Designing an antibody against a CheY-like protein from Thermonema

The target is a CheY-like chemotaxis protein from Thermonema, possibly one domain of a longer chain. The site is a largely helical surface with an adjoining loop, mixing hydrophobic and polar side chains.

Target sequence: MSSFPLYCLIDDDEISNLISATIIQKVTNAQVVTFTRASEALEYLQHTERLPDAIFLDINMPEMNGWEFLEALETLPDAIKDMLQIYMLSSSIDIEDQRKAETYKRVKGYIAKPLSPDKMMTTVASS

Starting antibody Fv: VH: DVQLQESGPGLVKPSQSLSLTCTVTGYSIASAYAWNWIRQFPGNELEWMGYIISETRKEYNPSLKSRISITRDTSKNQFFLQLNPVTTEDTATYYCAREDDTYLVLEYWGQGTLVTVSA VL: DIKMTQSPSLMSASPGEKVTMTCSASSSGNYAYWYQQKPRSSPKPWIYLNSNLASGVPARFSGSGSGTSYSLTISSMEAEDAATYYCQQLVATIVTFGAGTKLEIK

Predicted starting complex, target first:
């Protein structure tokens, strides 16, 4: 029997994190960890005993935005960064943001906010 | 327009089973929405009973877990509540409701059906 | 056990009066939902995610809250606002309602 999935949400909007975590829990049996600051998520990834199976990452955040987080991930040990799967979860519908996301090897998809059960099920089926 | 309508017997005897149907029109219940049962007691207290999204994704109020079953029939566009066994404390108005899949508010409610549990 | 405590259980307000009712949760969810119910009607969504008004809700209504404390405010009471208001929290997958605040017009 495999362990339950672990997903990580990074979004400066605490309510958005809680709603997305609820949707994930409704459609999966996953555990969810949330961060409202990208820097705290980065520190978590460096010290956790168990890496998340996927990260859902917002773009527009103060201090360290989603792009800066992706760049910072590349400075981590290969054992950490090679295990991460990233999905952008953003309110941006800008095609340039979608194209930029595609340039990052670890980014597996771009999900427009709001997250929904259908979008989450599509994400789970593809992984 | 999404519409929900509760139906079932209005009178049930203690120790028997309560069975209710929610008939949905204007939208397919096969879509990934949470389809809920909520009841309102004579003192106006609301209690969420549970939801169904699909046959493998359901959630029940822990207080009812041993007595409740929620199922659906997508070919009839209906979902169902079974509560077994019942007592007089299960006398309530029973609502079905659809949760919005974006903000998770209970957006559409049926009119409600009164079920009296009495000997 | 997740519990929502609404206060007061019953209140009255004159037309034009500011009304505030509160809801406290035993578990932090950081957001709440509010429903309005009039006699012989089903509850209607009123406020979602603390502060967003549902469709058709008058602008005199507002909501706020954080942590475990939430409020619904009517800036100027109107007769049509007399109803029972329920708060609701969703923690993980479990839905919990408050006992309601019945608001009457003086």
């Amino acid at each position: 029997m495999s362990s339950f999935p672990l997903y990580c949400l990074i979004d400066d909007d605490e309510i958005s994190n809680l709603i997305s975590a609820t949707i994930i829990q409704k459609v999966t049996n996953a555990q969810v960890v949330t961060f409202t600051r990208a820097s705290e998520a980065l520190e978590y990834l460096q010290h956790t005993e168990r890496l998340p199976d996927a990260i859902f990452l917002d773009i527009n955040m103060p201090e360290m935005n989603g792009w800066e987080f992706l760049e910072a991930l590349e400075t981590l040990p290969d054992a950490i960064k090679d295990m991460l799967q990233i999905y952008m979860l953003s309110s941006s519908i800008d095609i340039e943001d979608q194209r930029k996301a595609e340039t990052y090897k670890r980014v597996k998809g771009y999900i427009a906010k709001p997250l929904s059960p259908d979008k989450m099920m599509t994400t789970v089926a593809s992984s | 327009d999404v519409q929900l309508q509760e139906s079932g017997p209005g009178l049930v005897k203690p120790s028997q089973s309560l069975s209710l149907t929610c008939t949905v029109t204007g939208y397919s219940i096969a879509s990934a929405y949470a389809w809920n049962w909520i009841r309102q007691f004579p003192g106006n207290e609301l209690e969420w009973m549970g939801y169904i999204i699909s046959e493998t994704r359901k959630e029940y109020n822990p207080s009812l877990k041993s007595r409740i079953s929620i199922t659906r029939d997508t070919s009839k566009n209906q979902f169902f509540l079974q509560l077994n066994p019942v007592t007089t404390e299960d006398t309530a108005t029973y609502y079905c409701a659809r949760e919005d899949d974006t903000y998770l508010v209970l957006e559409y409610w049926g009119q409600g059906t009164l079920v009296t549990v009495s000997a | 056990d997740i519990k929502m405590t609404q206060s007061p259980s019953l209140m009255s307000a004159s037309p034009g009066e500011k009304v505030t009712m509160t809801c406290s949760a035993s578990s932090s969810g950081n957001y709440a939902y509010w429903y309005q119910q009039k006699p012989r009607s089903s509850p209607k969504p009123w406020i979602y995610l603390n502060s967003n008004l549902a469709s058709g809700v008058p602008a005199r209504f507002s909501g706020s809250g954080s942590g475990t404390s939430y409020s619904l405010t009517i800036s100027s009471m109107e007769a049509e606002d007399a109803a029972t208001y329920y708060c609701q929290q969703l923690v993980a997958t479990i839905v919990t309602f408050g006992a309601g605040t019945k608001l009457e017009i003086k």

Binder residues carry H: for the heavy chain or L: for the light chain, numbered sequentially along each; unprefixed residues are the target's. All structures and changes in binding here are computed, and none has been checked by experiment. Each step mutates the template, the best design so far.

Step 1. L:Tyr31 in CDR-L1 lies against Leu18 and Ile19. What does L:Y31L do? Prediction: The design ranks better and becomes the template. Leucine keeps both contacts, although neighbouring L:Asn30 loses its hydrogen bond to Glu14 and its packing against Glu14 and Leu18. A compact aliphatic side chain probably fits this hydrophobic patch better than a ring.

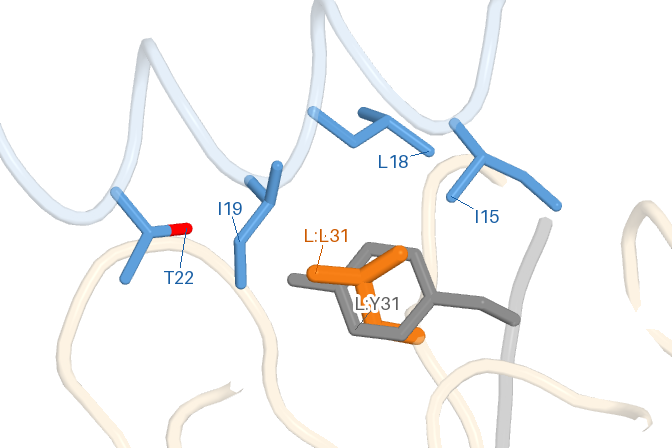
L:Y31L beside Ile15, Leu18, Ile19 and Thr22, with the old side chain gray, the new one orange and target residues blue. Each close-up shows one of several predicted models, with close polar atoms joined by dashes; the discussion ignores those that don't recur across predictions.

Step 2. H:Arg57 contacts Val27; H:Leu104 in CDR-H3 covers Ile19, Thr22, Ile23 and Lys26; L:Tyr33 grazes Ile19; and L:Thr93 meets Gln25 and Lys26. How do H:R57S, H:L104R, L:Y33F and L:T93I fare together? Prediction: Predicted affinity decreases sharply. H:Ser57 hydrogen-bonds to the Lys26 backbone and H:Arg104 to Thr22, but L:Phe33 loses contact, L:Ile93 keeps only Gln25, and the L:Ala92 backbone bond to Thr22 disappears. Arginine brings positive charge among hydrophobic residues and close to Lys26, a plausible cause.

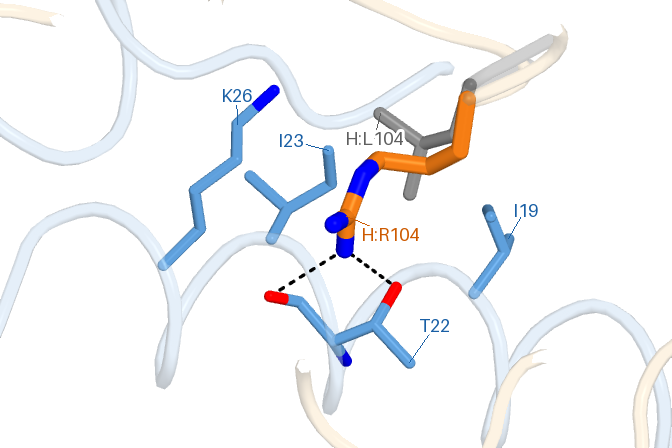
H:L104R with Ile19, Thr22, Ile23 and Lys26.

Step 3. H:Asp101 rests on Pro117, L:Asn30 brushes Leu18, L:Leu90 contacts Thr22, and L:Thr93 meets Gln25 and Lys26. What follows from H:D101I, L:N30S, L:L90I and L:T93G? Prediction: The variant ranks far worse. H:Ile101 additionally reaches Ile23, Lys26 and Val27, but L:Ile90 and L:Gly93 make no steady contact. H:Leu104 loses Ile23, and L:Ala92 its bond to Thr22. The loosening of CDR-L3 may outweigh the new packing.

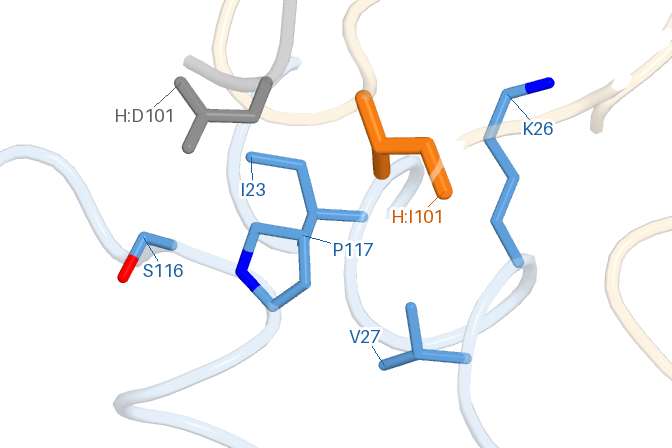
H:D101I with Ile23, Lys26, Val27, Ser116 and Pro117.

Step 4. H:Arg57 touches Val27, H:Asp101 touches Pro117, H:Tyr103 skims Ile19, and L:Thr93 meets Gln25 and Lys26. What about H:R57N, H:D101E, H:Y103T and L:T93I? Prediction: The ranking is about the same, so the template stays. H:Asn57 hydrogen-bonds to the Lys26 backbone, and both H:Glu101 and H:Thr102 gain contact with Ser116. The glutamate also approaches Asp118, where repulsion could offset these gains.

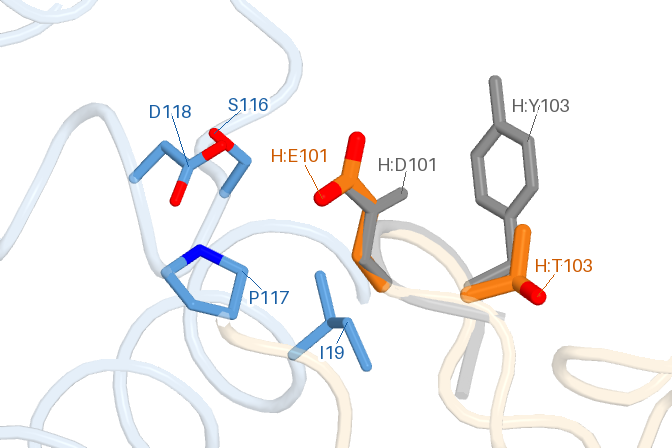
H:D101E and H:Y103T with Ile19, Ser116, Pro117 and Asp118.

Step 5. H:Glu99 forms a salt bridge with Lys26, H:Arg57 contacts Val27, H:Leu104 covers Ile19, Thr22, Ile23 and Lys26, and L:Leu31 meets Leu18 and Ile19. What is the effect of H:R57S, H:E99N, H:L104A and L:L31V? Prediction: The set is expected to hurt badly. No reliable bound arrangement emerges, so new contacts cannot be read. Removing the charge partner of Lys26 while shrinking two hydrophobic side chains probably takes away too much support.

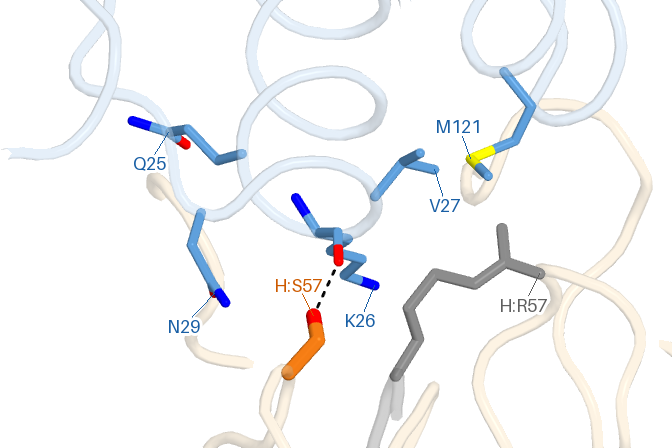
H:R57S with Gln25, Lys26, Val27, Asn29 and Met121.

Step 6. L:Leu49 lies against Ile15 and Ile19, while H:Leu104 spans Ile19, Thr22, Ile23 and Lys26. How do H:L104Y and L:L49T compare with the template? Prediction: They rank far worse. Tyrosine keeps those partners and hydrogen-bonds to the backbone of Ile19 and Ile23, while H:Tyr103 gains packing against Ile19. However, L:Thr49 loses Ile15, and L:Ala92 loses its bond to Thr22. The bulky ring may displace CDR-L3, though the threonine could share responsibility.

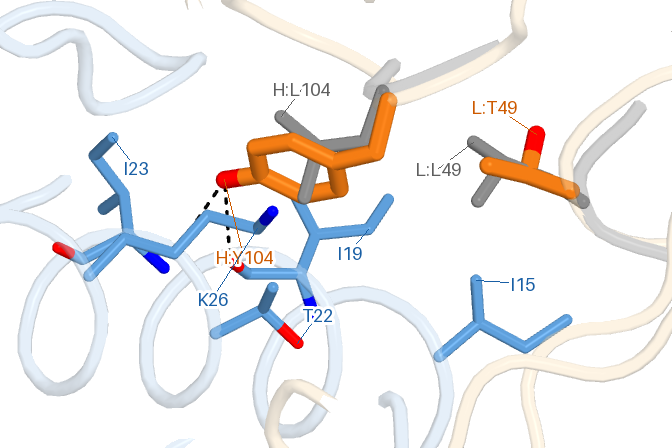
H:L104Y and L:L49T with Ile15, Ile19, Thr22, Ile23 and Lys26.

Step 7. H:Tyr51 contacts Lys26, H:Asp101 contacts Pro117, L:Asn50 grazes Ile15, and the L:Ala92 backbone bonds to Thr22. What happens with H:Y51H, H:D101N, L:N50D and L:A92P? Prediction: Predicted affinity decreases greatly. Yet all these contacts persist, and L:Pro92 adds one with Gln25. The contacts do not explain this result.

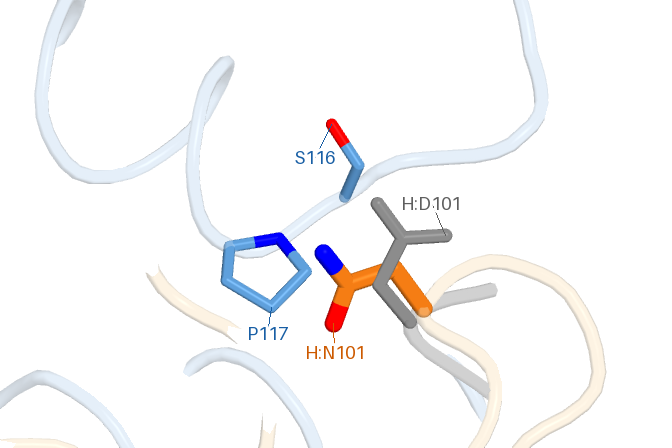
H:D101N with Ser116 and Pro117.

Step 8. H:Tyr103 skims Ile19, next to H:Leu104 on Ile19, Thr22, Ile23 and Lys26. What do H:Y103F and H:L104Y do together? Prediction: The pair ranks far worse, and the complex cannot be modelled with confidence. Sharing H:L104Y with step 6 suggests that tyrosine is too bulky here, although it is never tested alone.

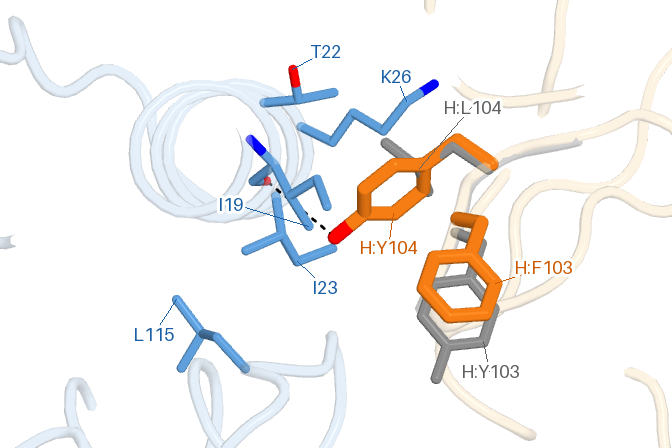
H:L104Y and H:Y103F with Ile19, Thr22, Ile23, Lys26 and Leu115.

Step 9. L:Asn30 brushes Leu18, and L:Ala92 bonds to Thr22 through its backbone. Do L:N30S and L:A92S change the ranking? Prediction: It hardly moves, and neither mutation is kept. L:Ser30 remains marginal, while L:Ser92 retains the backbone bond and adds a hydrogen bond to Gln25. That bond may do little more than replace one to water.

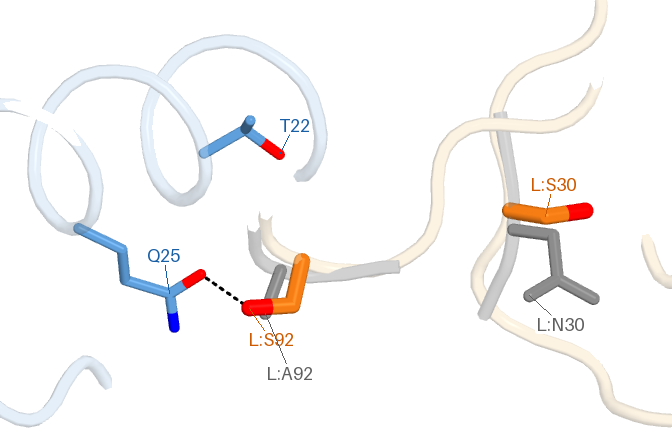
L:A92S and L:N30S with Thr22 and Gln25.

Step 10. H:Ala32 lightly touches Pro117 and Asp118, and H:Leu104 covers Ile19, Thr22, Ile23 and Lys26. What comes of H:A32K with H:L104I? Prediction: Predicted affinity is about unchanged, and the template stands. H:Lys32 forms a salt bridge with Asp118 and contacts Met121, while H:Ile104 loses Ile23. Gain and loss may cancel, or both may be minor.

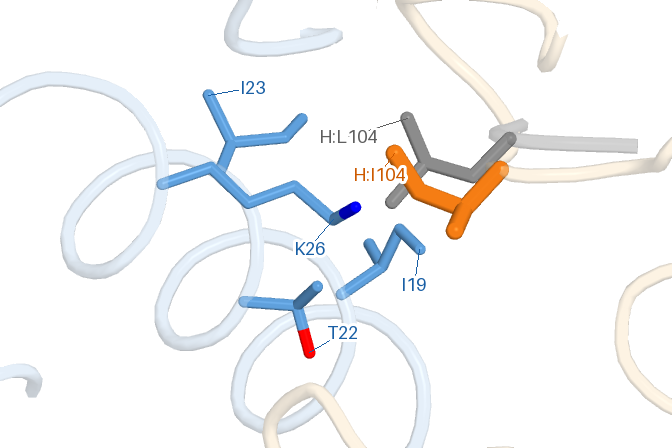
H:L104I with Ile19, Thr22, Ile23 and Lys26.

Step 11. L:Thr93 sits against Gln25 and Lys26. What does L:T93I do alone? Prediction: It ranks level with the template and is not adopted. Isoleucine keeps only the Lys26 contact. Either branched side chain apparently serves, so the threonine hydroxyl seems dispensable.

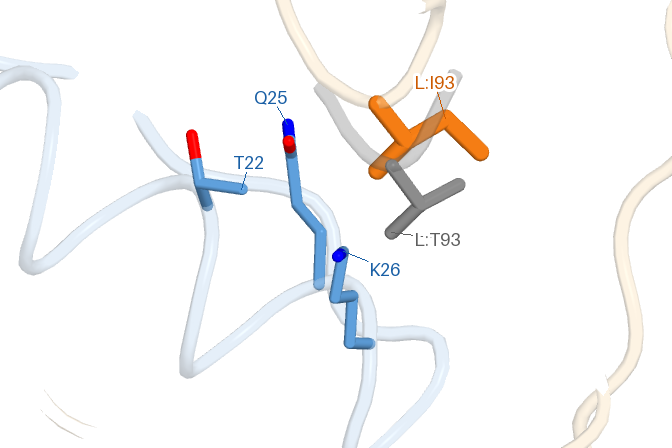
L:T93I with Thr22, Gln25 and Lys26.

Step 12. H:Tyr51 lies against Lys26, H:Glu99 pairs with its charge, L:Tyr33 grazes Ile19, and L:Leu90 contacts Thr22. How do H:Y51F, H:E99W, L:Y33V and L:L90Q fare? Prediction: The combination is expected to hurt severely, and its placement on the target is uncertain. As in step 5, the partner of Lys26 is removed, making the salt bridge a likely factor among several.

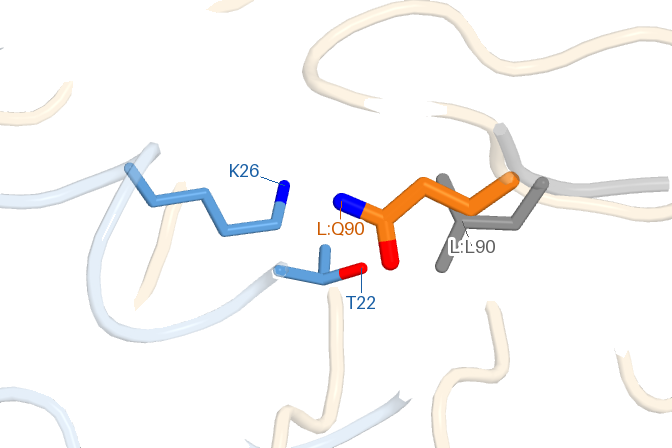
L:L90Q with Thr22 and Lys26, the variant laid onto the earlier design's pose.

Step 13. In CDR-H2, H:Ser54 has no steady target contact, and H:Arg57 touches Val27. What follows from H:S54T and H:R57N? Prediction: Predicted affinity increases, and both mutations enter the template. H:Thr54 brushes Met121, H:Asn57 keeps Val27, and H:Ala32 gains packing against Met121. A closer fit or less positive charge near Lys26 may help, but H:R57N also appears in the neutral step 4, so neither mutation earns sole credit.

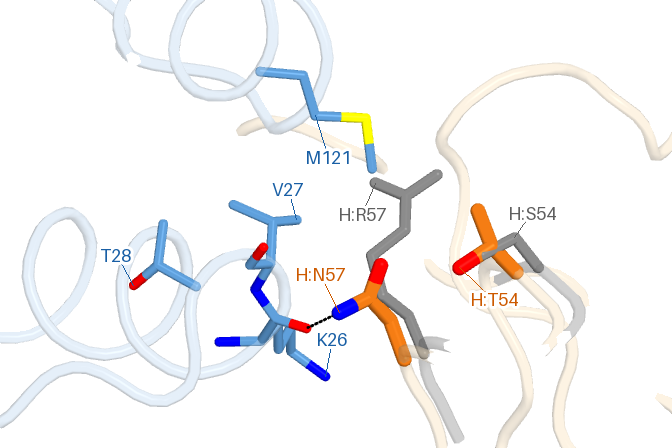
H:R57N and H:S54T with Lys26, Val27, Thr28 and Met121.

Step 14. H:Glu59 and H:Asp100 make no steady target contact, L:Ala92 bonds to Thr22, and L:Thr93 meets Gln25 and Lys26. What is the effect of H:E59G, H:D100H, L:A92S and L:T93I? Prediction: The design ranks better, and all four are kept. The light-chain contacts persist, with L:Ser92 adding a hydrogen bond to Gln25. H:Tyr51 now bonds to the Lys26 backbone and H:Thr102 reaches Ser116, while H:Ala32 loses Met121 and L:Leu49 loses Ile15. Both light-chain mutations appear in earlier neutral steps, so the heavy-chain pair, though still out of contact, may act indirectly through loop shape or charge.

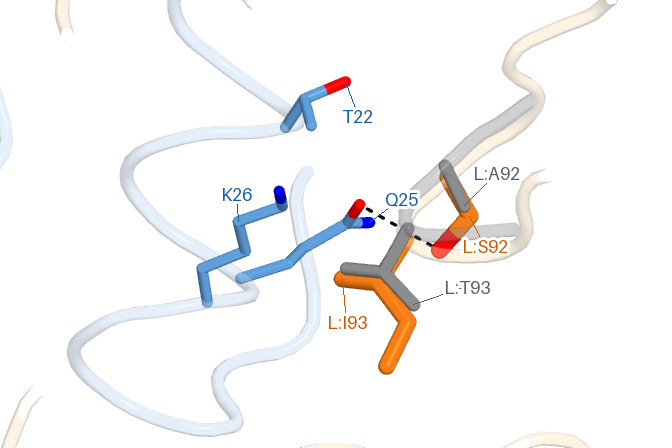
L:T93I and L:A92S with Thr22, Gln25 and Lys26.

The best design overall comes from step 14. It carries H:S54T, H:R57N, H:E59G, H:D100H, L:Y31L, L:A92S and L:T93I, ranks far better than the start, and has a confidently predicted interface.

Final sequence: VH: DVQLQESGPGLVKPSQSLSLTCTVTGYSIASAYAWNWIRQFPGNELEWMGYIITETNKGYNPSLKSRISITRDTSKNQFFLQLNPVTTEDTATYYCAREHDTYLVLEYWGQGTLVTVSA VL: DIKMTQSPSLMSASPGEKVTMTCSASSSGNLAYWYQQKPRSSPKPWIYLNSNLASGVPARFSGSGSGTSYSLTISSMEAEDAATYYCQQLVSIIVTFGAGTKLEIK

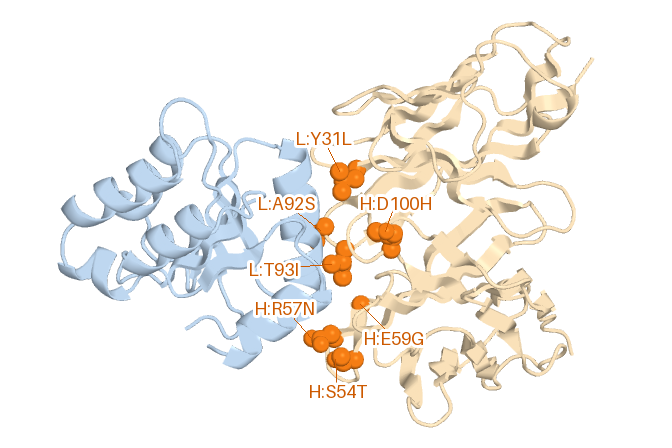
The whole final complex, with the target pale blue, the binder pale orange and side chains that differ from the start as orange spheres.

For this target, the predictions favor medium-sized aliphatic side chains over Leu18, Ile19, Thr22 and Ile23, supplied by leucines at L:31, L:49, L:90 and H:104. They favor an acidic partner for Lys26 at H:99, with H:Tyr51 and H:Ile53 packed alongside. Hydrogen bonds from L:Ser92 to Thr22 and Gln25, and from H:Asn57 to the Val27 backbone, secure the polar edge. Threonine or isoleucine suits L:93, while small H:Ala32 and H:Thr102 meet the stretch from Pro114 to Asp118.

The predictions disfavor arginine, tyrosine or alanine at H:104, replacing H:Glu99, and losing the backbone bond to Thr22, though each warning rests on combined mutations. Extra hydrogen bonds or salt bridges do not by themselves ensure a better ranking.